A histidine on a helix of ClpS, the ATP-dependent Clp protease adapter protein from Aphanothecaceae, lay against the CDR3 loop of the starting nanobody, with methionines and an acidic loop nearby. All structures and binding effects described here were computed rather than measured.

Target sequence: MTTEVIEKRSTSSATVRKPAPRYRVLLHNDDFNSMEYVVQTLMQTVAGMTQPQAVDIMMEAHTNGTALVITCALEHAEFYCETLKNHGLTSSIEPDE

Starting nanobody: QVQLVESGGGLVQAGGSLRLSCAASGITSRILFMGWYRQAPGKERELVAGIIISVGITYYADSVKGRFTISRDNAKNTVYLQMNSLKPEDTAVYYCAAALNWSRGPDYWGQGTQVTVSS

Co-folded model of the target and the binder:
């Protein structure tokens, strides 16, 4: 039996399937919360967020009204959004299209 | 209720340095944030650097990180922008601004000071 040219198959190509849907977690400014509190809350809510990153996000919301906090899977996005709201901030999620 | 007066602008050669000052007067106890914005011809005004007054935490736009330093004199309600390694791209009118809350944009603006960096 003649085998056609068969390269060794790599299972790594099978792992590059459709990515899971991703969601953007947004933070909206308000005229209530202090800038310091927003920075602290971001660092406490999002694991691994550094102070410079939190400051950047806080300042983007100050400047533009809205800032992207993180892009992640739906369940994590819902958790982050709810946690920010429980701390008195305004947050929403939207699909990462 | 708050007045902001900038000084220190001018003409400088590329690679040079300038130090901007912004003195706040009036009812300054409620200021949460002071910062510097700049507007180049044909461009929108952009935040360059700022400081959260209560804790001294600073912000820098990526374009100026490592070259610009914001600082404050607590006793005088004055913030400074030390601008080093200036590039022609830094040419703009620089505005001091103050925010009383985390609402969209600053509540008070200075009149602006011109910074021109020649090649």
């Amino acid at each position: 039996m003649t085998t056609e040219v068969i390269e060794k198959r790599s299972t790594s190509s099978a792992t590059v399937r459709k990515p899971a849907p991703r969601y953007r977690v947004l933070l909206h400014n308000d005229d209530f919360n202090s800038m310091e509190y927003v920075v602290q809350t971001l660092m406490q809510t999002v694991a691994g967020m550094t102070q410079p990153q939190a400051v950047d996000i806080m300042m983007e919301a100050h400047t533009n009204g809205t800032a992207l906090v993180i892009t992640c899977a739906l369940e994590h996005a819902e958790f982050y959004c709810e946690t920010l709201k429980n701390h008195g901030l305004t947050s929403s999620i939207e699909p990462d299209e | 209720q708050v007045q902001l007066v900038e000084s220190g602008g001018g003409l400088v050669q590329a690679g040079g340095s300038l130090r901007l000052s912004c003195a706040a007067s009036g009812i300054t106890s409620r200021i949460l944030f002071m910062g510097w914005y700049r507007q180049a011809p044909g461009k929108e005004r952009e935040l360059v650097a700022g400081i959260i007054i209560s804790v001294g935490i600073t912000y820098y736009a990526d374009s100026v990180k490592g070259r610009f330093t914001i600082s404050r004199d607590n006793a005088k309600n004055t913030v400074y922008l030390q601008m080093n390694s200036l590039k022609p791209e830094d040419t703009a009118v620089y505005y001091c601004a103050a925010a009383l809350n985390w609402s969209r944009g600053p509540d008070y603006w200075g009149q602006g000071t011109q910074v021109t960096v020649s090649s």

Residues are numbered sequentially along each chain, without an antibody numbering scheme. Every swap was made in the binder, on the best design so far.

## Round 1: G105T

G105T in CDR3 made predicted binding much weaker. The glycine had formed a backbone-to-backbone hydrogen bond with target H62, and the variant had no reliable docked structure. A branched side chain may have crowded this close approach.

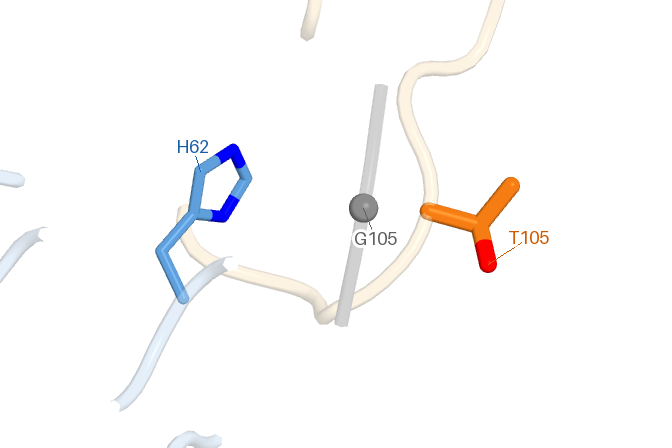
G105T beside target H62, with the old side chain gray, the new one orange and target residues blue. The close-ups each come from a single predicted structure, whose polar contacts are dashed; the description keeps to bonds found in a majority of the models.

## Round 2: I52E and G105Y

With I52E and G105Y together, predicted binding was far weaker. Binder I52 in CDR2 had packed against target M35 and M58, and G105 had bonded to target H62; the variant could not be placed confidently. Either a charge against the methionines or a ring in place of glycine could have been responsible.

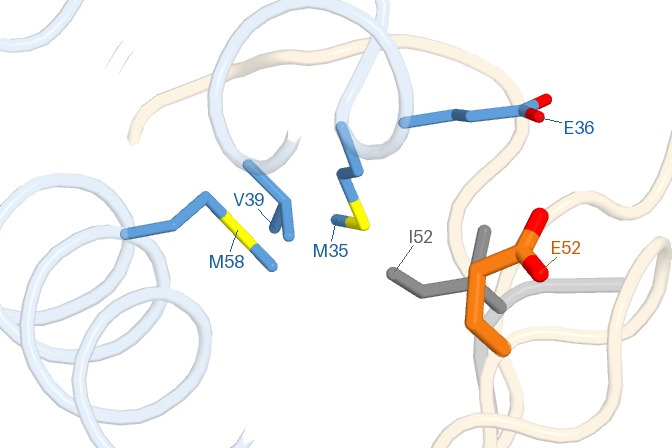
I52E with target M35, E36, V39 and M58.

## Round 3: R104D

R104D in CDR3 gave stronger predicted binding and was carried forward. Arginine had rested on target N64, whereas aspartate only grazed target N29 and H62. Binder S103 gained packing against target D30 but lost its backbone hydrogen bond to H62. These contacts did not clearly explain the gain.

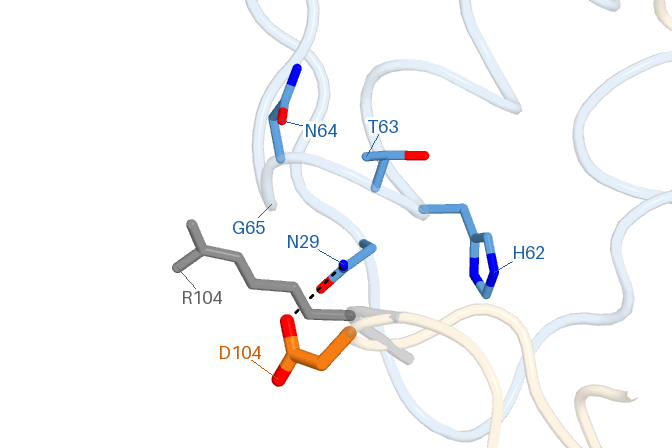
R104D with target N29, H62, T63, N64 and G65.

## Round 4: Y59I and N101Y

Combining Y59I and N101Y left predicted binding much weaker. Binder Y59 in CDR2 had lain across target V55, D56 and M59, and N101 in CDR3 against target D31. No dependable complex emerged, perhaps because a broad ring was lost at one position or added at the other.

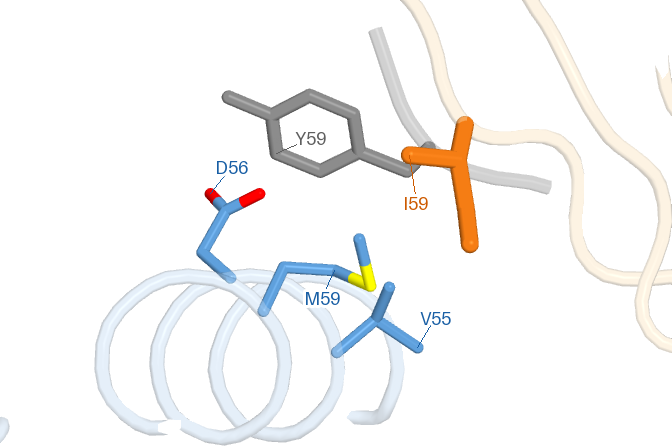
Y59I with target V55, D56 and M59.

## Round 5: N101S

Predicted binding was stronger with N101S, which joined R104D in the best design so far. Serine packed against target D31 just as asparagine had. The smaller polar side chain may have fitted more easily beside the acidic loop, though the contacts showed no difference.

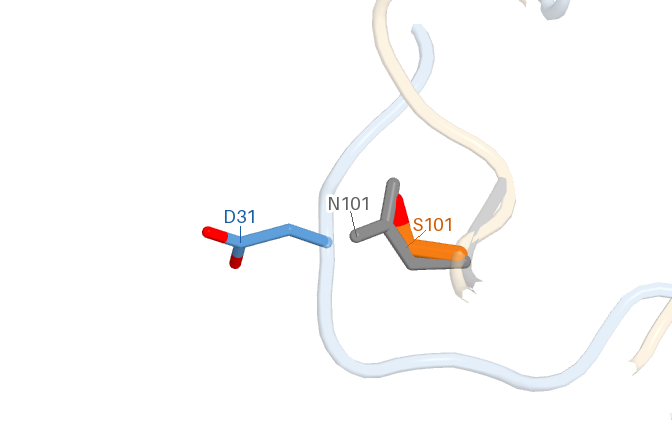
N101S beside target D31.

## Round 6: S103R

S103R in CDR3 led to far weaker predicted binding. Serine had packed against target D30 and D31 and shared a backbone hydrogen bond with D30. Arginine might seem suited to these acids, but the binding mode became uncertain, suggesting that size mattered more here than charge.

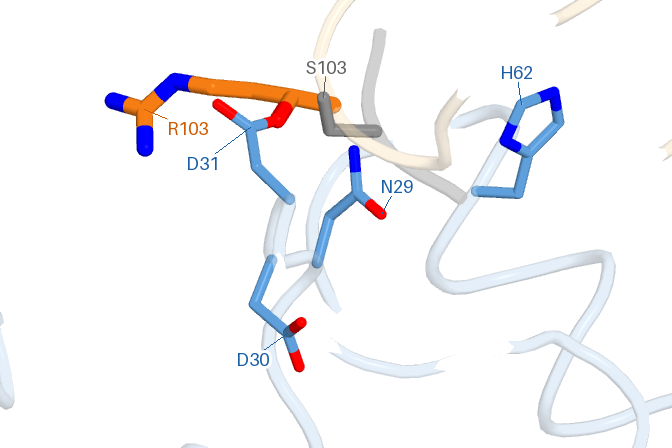
S103R with target N29, D30, D31 and H62.

## Round 7: L32F

After L32F in CDR1, predicted binding was weaker. Leucine had only brushed target S34, while phenylalanine packed against it. The added contact did not help, possibly because a rigid ring fitted poorly beside this small polar residue.

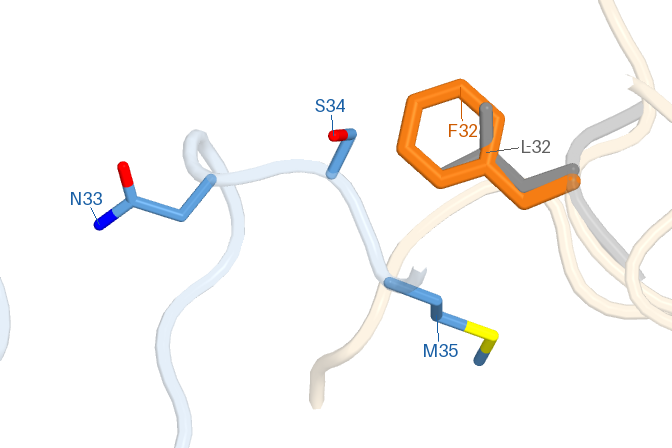
L32F with target N33, S34 and M35.

## Round 8: F33V

F33V in CDR1 produced much weaker predicted binding. The phenylalanine had packed against target M35 and M59, and without it no convincing arrangement was found. Aromatic rings pair well with methionine, and valine was probably too short to bridge the two.

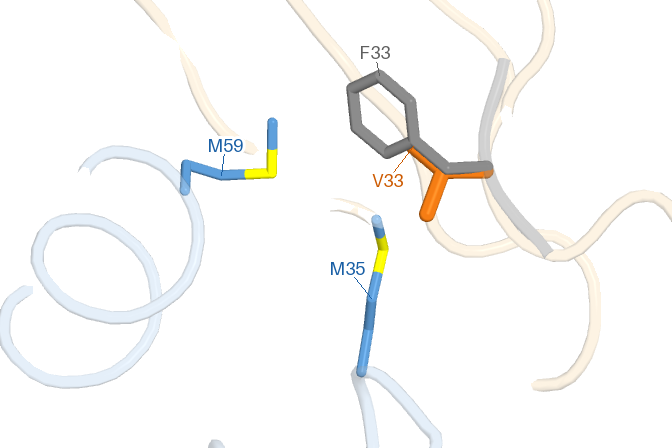
F33V, with the variant laid onto the earlier design's pose, beside target M35 and M59.

## Round 9: S101N and D104G

The swaps S101N and D104G made predicted binding weaker. Both positions kept their contacts, 101 with target D31 and 104, faintly, with target N29 and H62. Binder S54 gained a hydrogen bond to target E36, and binder S103 gained packing on N29 and traded packing on D31 for a hydrogen bond. However, binder G105 lost its backbone bond to H62. Since S101N undid round 5, the decline could not be assigned to glycine alone.

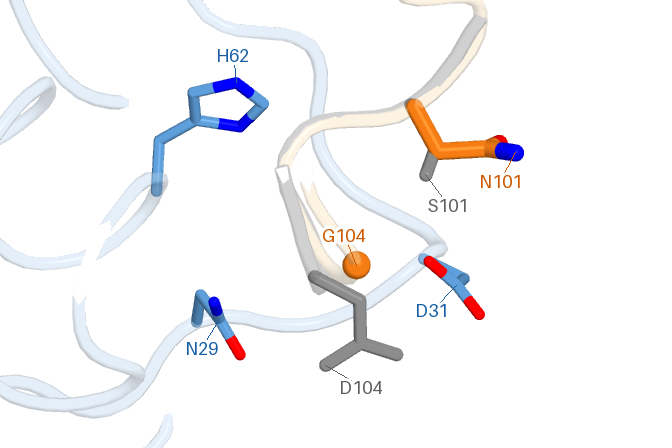
S101N and D104G with target N29, D31 and H62.

## Round 10: A99P

With A99P in CDR3, predicted binding became far weaker. Alanine had made only marginal contact with target M35 and H62, yet the variant lacked a trustworthy fit. Proline restricts the backbone and may have distorted the loop.

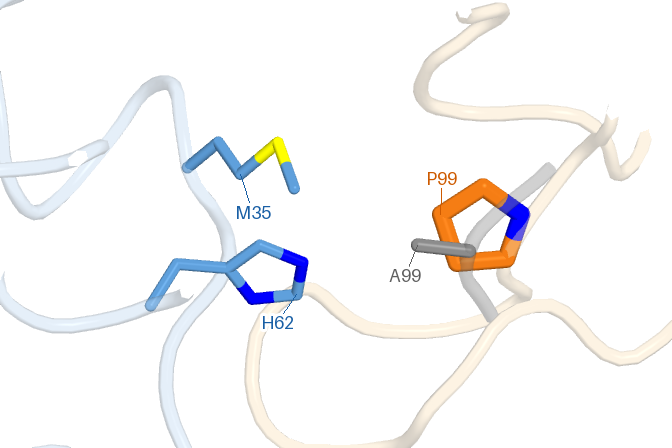
A99P with target M35 and H62.

## Round 11: S54D and I57K

S54D and I57K, both in CDR2, resulted in much weaker predicted binding. Binder S54 had skimmed target E36, and I57 had packed against target Q51; the variant's placement was uncertain. Repulsion between aspartate and E36 was one plausible cause, and loss of isoleucine packing another.

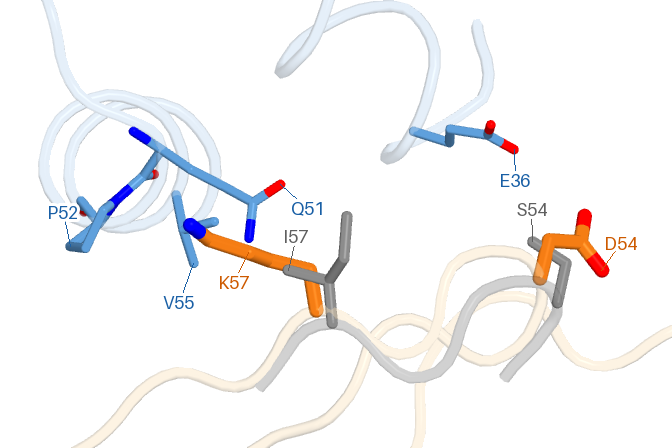
I57K and S54D, with the variant laid onto the earlier design's pose, beside target E36, Q51, P52 and V55.

## Round 12: F33I and W102H

Predicted binding was far weaker for F33I with W102H, and no reliable complex formed. Binder F33 had covered target M35 and M59. Binder W102 in CDR3 had nestled among target L27, H28, N29, D30, M35, V38, M58, A61 and H62, hydrogen bonding to the M58 backbone and, through its own backbone, to H62. Both replacements were smaller and may have left gaps.

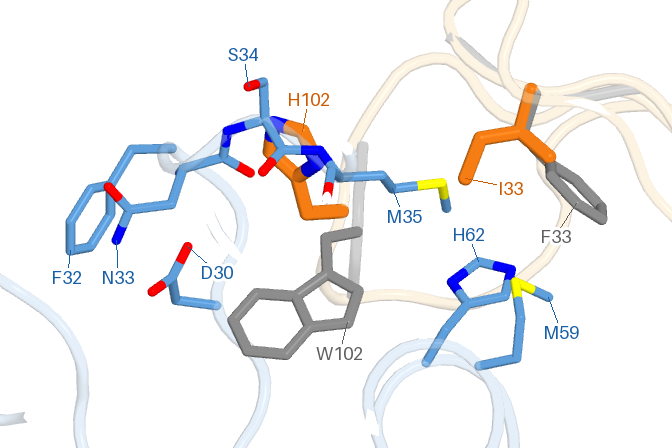
W102H and F33I, with the variant laid onto the earlier design's pose, beside target D30, F32, N33, S34, M35, M59 and H62.

## Round 13: G105S

G105S yielded much weaker predicted binding. The design could no longer be docked with confidence, leaving no support for the backbone bond to target H62. Together with round 1, this suggested that the position needed glycine's flexibility or its lack of a side chain.

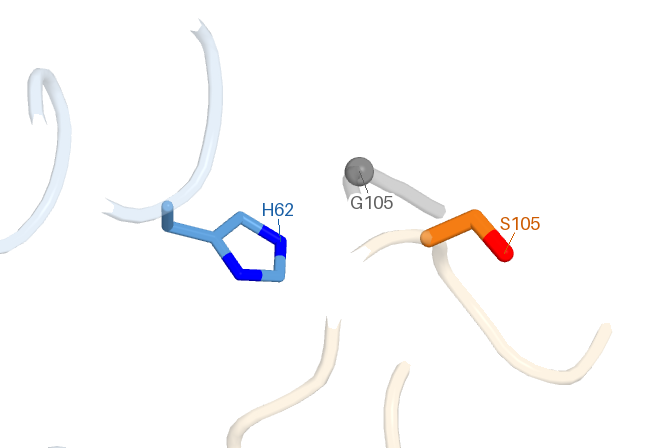
G105S beside target H62.

## Round 14: S54A and Y59P

When S54A accompanied Y59P, predicted binding was far weaker. Serine's contact with target E36 had been slight, whereas tyrosine had spanned target V55, D56 and M59. The variant found no clear position on the target. Losing the ring and constraining the backbone seemed the likelier cause, but neither swap was tested alone.

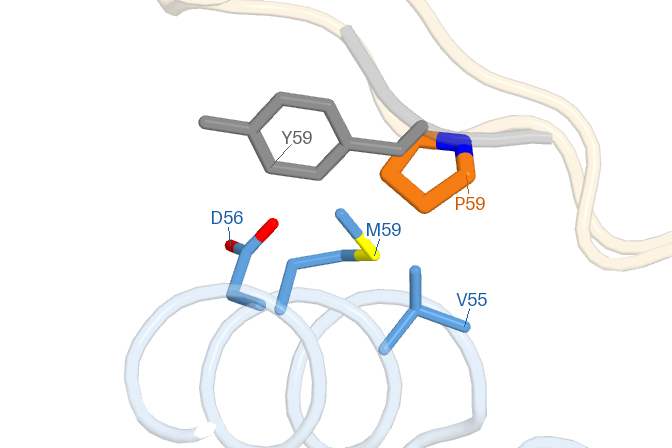
Y59P, with the variant laid onto the earlier design's pose, beside target V55, D56 and M59.

## Round 15: I57S

I57S made predicted binding much weaker. Packing against target Q51 gave way to a hydrogen bond with it. Binder S54 also gained a hydrogen bond to target E36, while binder W102 lost contact with target H28. The new bonds, which would compete with water, apparently did not replace isoleucine's nonpolar bulk.

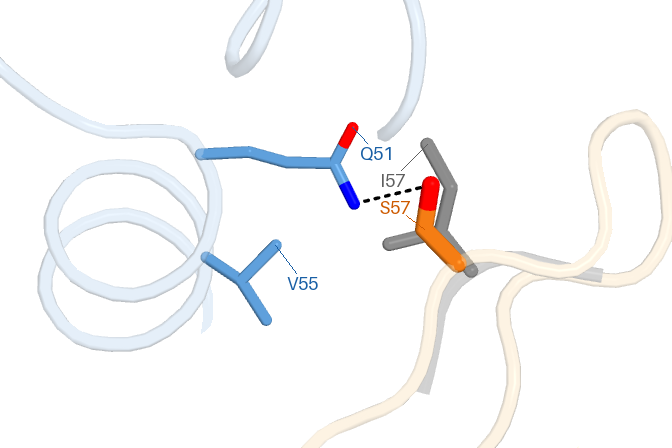
I57S with target Q51 and V55.

## Round 16: W102Q

For W102Q, predicted binding was far weaker. Tryptophan had filled the pocket lined by target M35, V38, M58 and H62, and the glutamine variant had no dependable binding mode. Glutamine can donate a hydrogen bond, but presumably could not replace the large nonpolar ring.

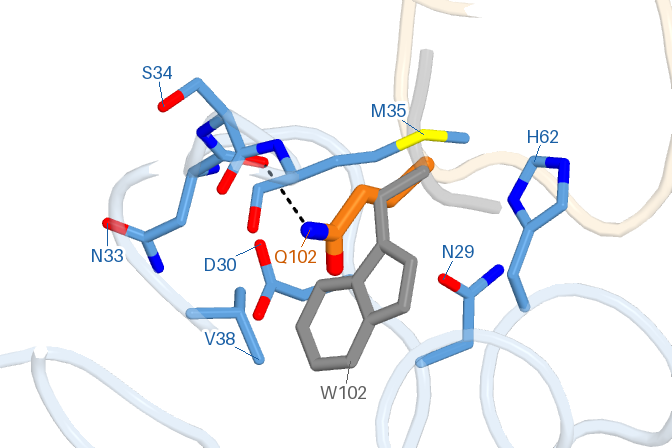
W102Q with target N29, D30, N33, S34, M35, V38 and H62.

## Round 17: F33L and S103R

Pairing F33L with S103R gave much weaker predicted binding. Neither new residue held a consistent target contact, so the interactions with target M35 and M59, and with D30 and D31, were lost at these positions. Binder I52 also left target M58, and binder S101 left D31. S103R alone had been very damaging, so leucine's share remained unknown.

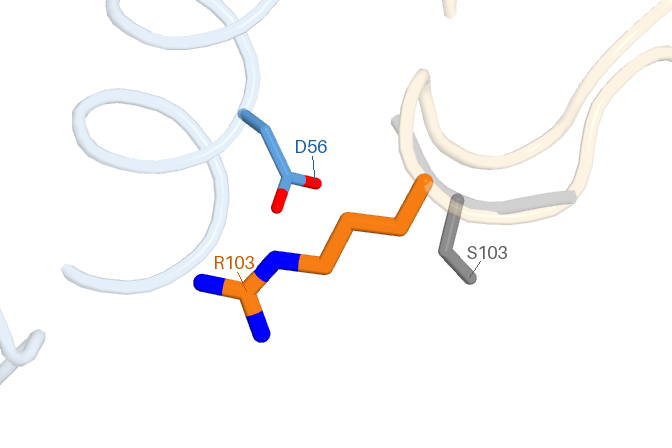
S103R, with the old binder laid onto the new pose, beside target D56.

## Round 18: L32M and D104T

L32M with D104T gave stronger predicted binding, and both swaps were kept. Methionine packed against target S34 and M35, where leucine had barely reached S34, and threonine turned a glancing contact with target N29 into a hydrogen bond. The backbones of binder W102 and S103 gained hydrogen bonds to N29 and H62, respectively, although S103 lost packing on target D30. Methionine's flexibility and threonine's hydroxyl could each have helped, but their effects were not separated.

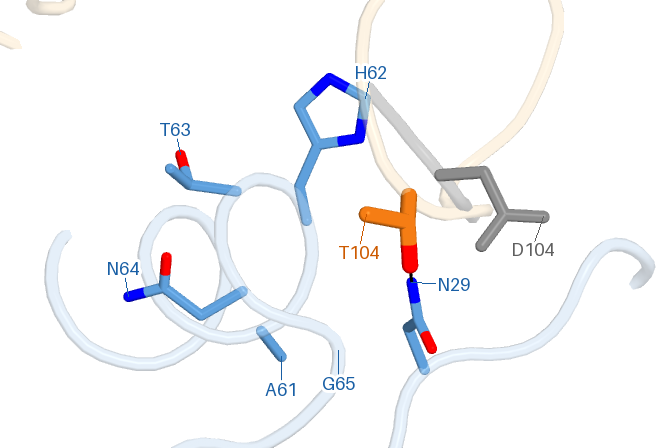
D104T with target N29, A61, H62, T63, N64 and G65.

## The final design

The best design overall carried L32M, N101S and R104T relative to the start. Its predicted binding was much stronger than the starting nanobody's, and its interface was modelled with confidence.

Final sequence: QVQLVESGGGLVQAGGSLRLSCAASGITSRIMFMGWYRQAPGKERELVAGIIISVGITYYADSVKGRFTISRDNAKNTVYLQMNSLKPEDTAVYYCAAALSWSTGPDYWGQGTQVTVSS

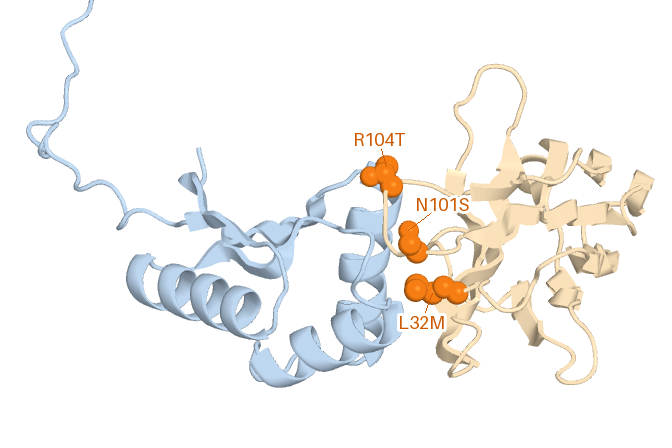
The final complex, with the target pale blue, the binder pale orange and side chains that differ from the start shown as orange spheres.

## What the predictions favored

The predictions favored large nonpolar side chains on the target's methionine-rich surface: binder W102 in the pocket by M35 and M58, and binder F33 across M35 and M59. Binder I57 against target Q51 also mattered. Binder I52 and Y59 extended the packing, although they were changed only in paired swaps.

Along the target's N29–D31 loop and H62, the predictions favored compact CDR3 residues and backbone hydrogen bonds, with serine at binder positions 101 and 103 and glycine at 105. Threonine at 104 and methionine at 32 were favored as a pair.

Changes to avoid, on these predictions, were shrinking the nonpolar anchors, adding a side chain at 105, and placing proline at 99, arginine at 103 or phenylalanine at 32. An extra hydrogen bond or an apparent charge match was no guarantee of stronger predicted binding.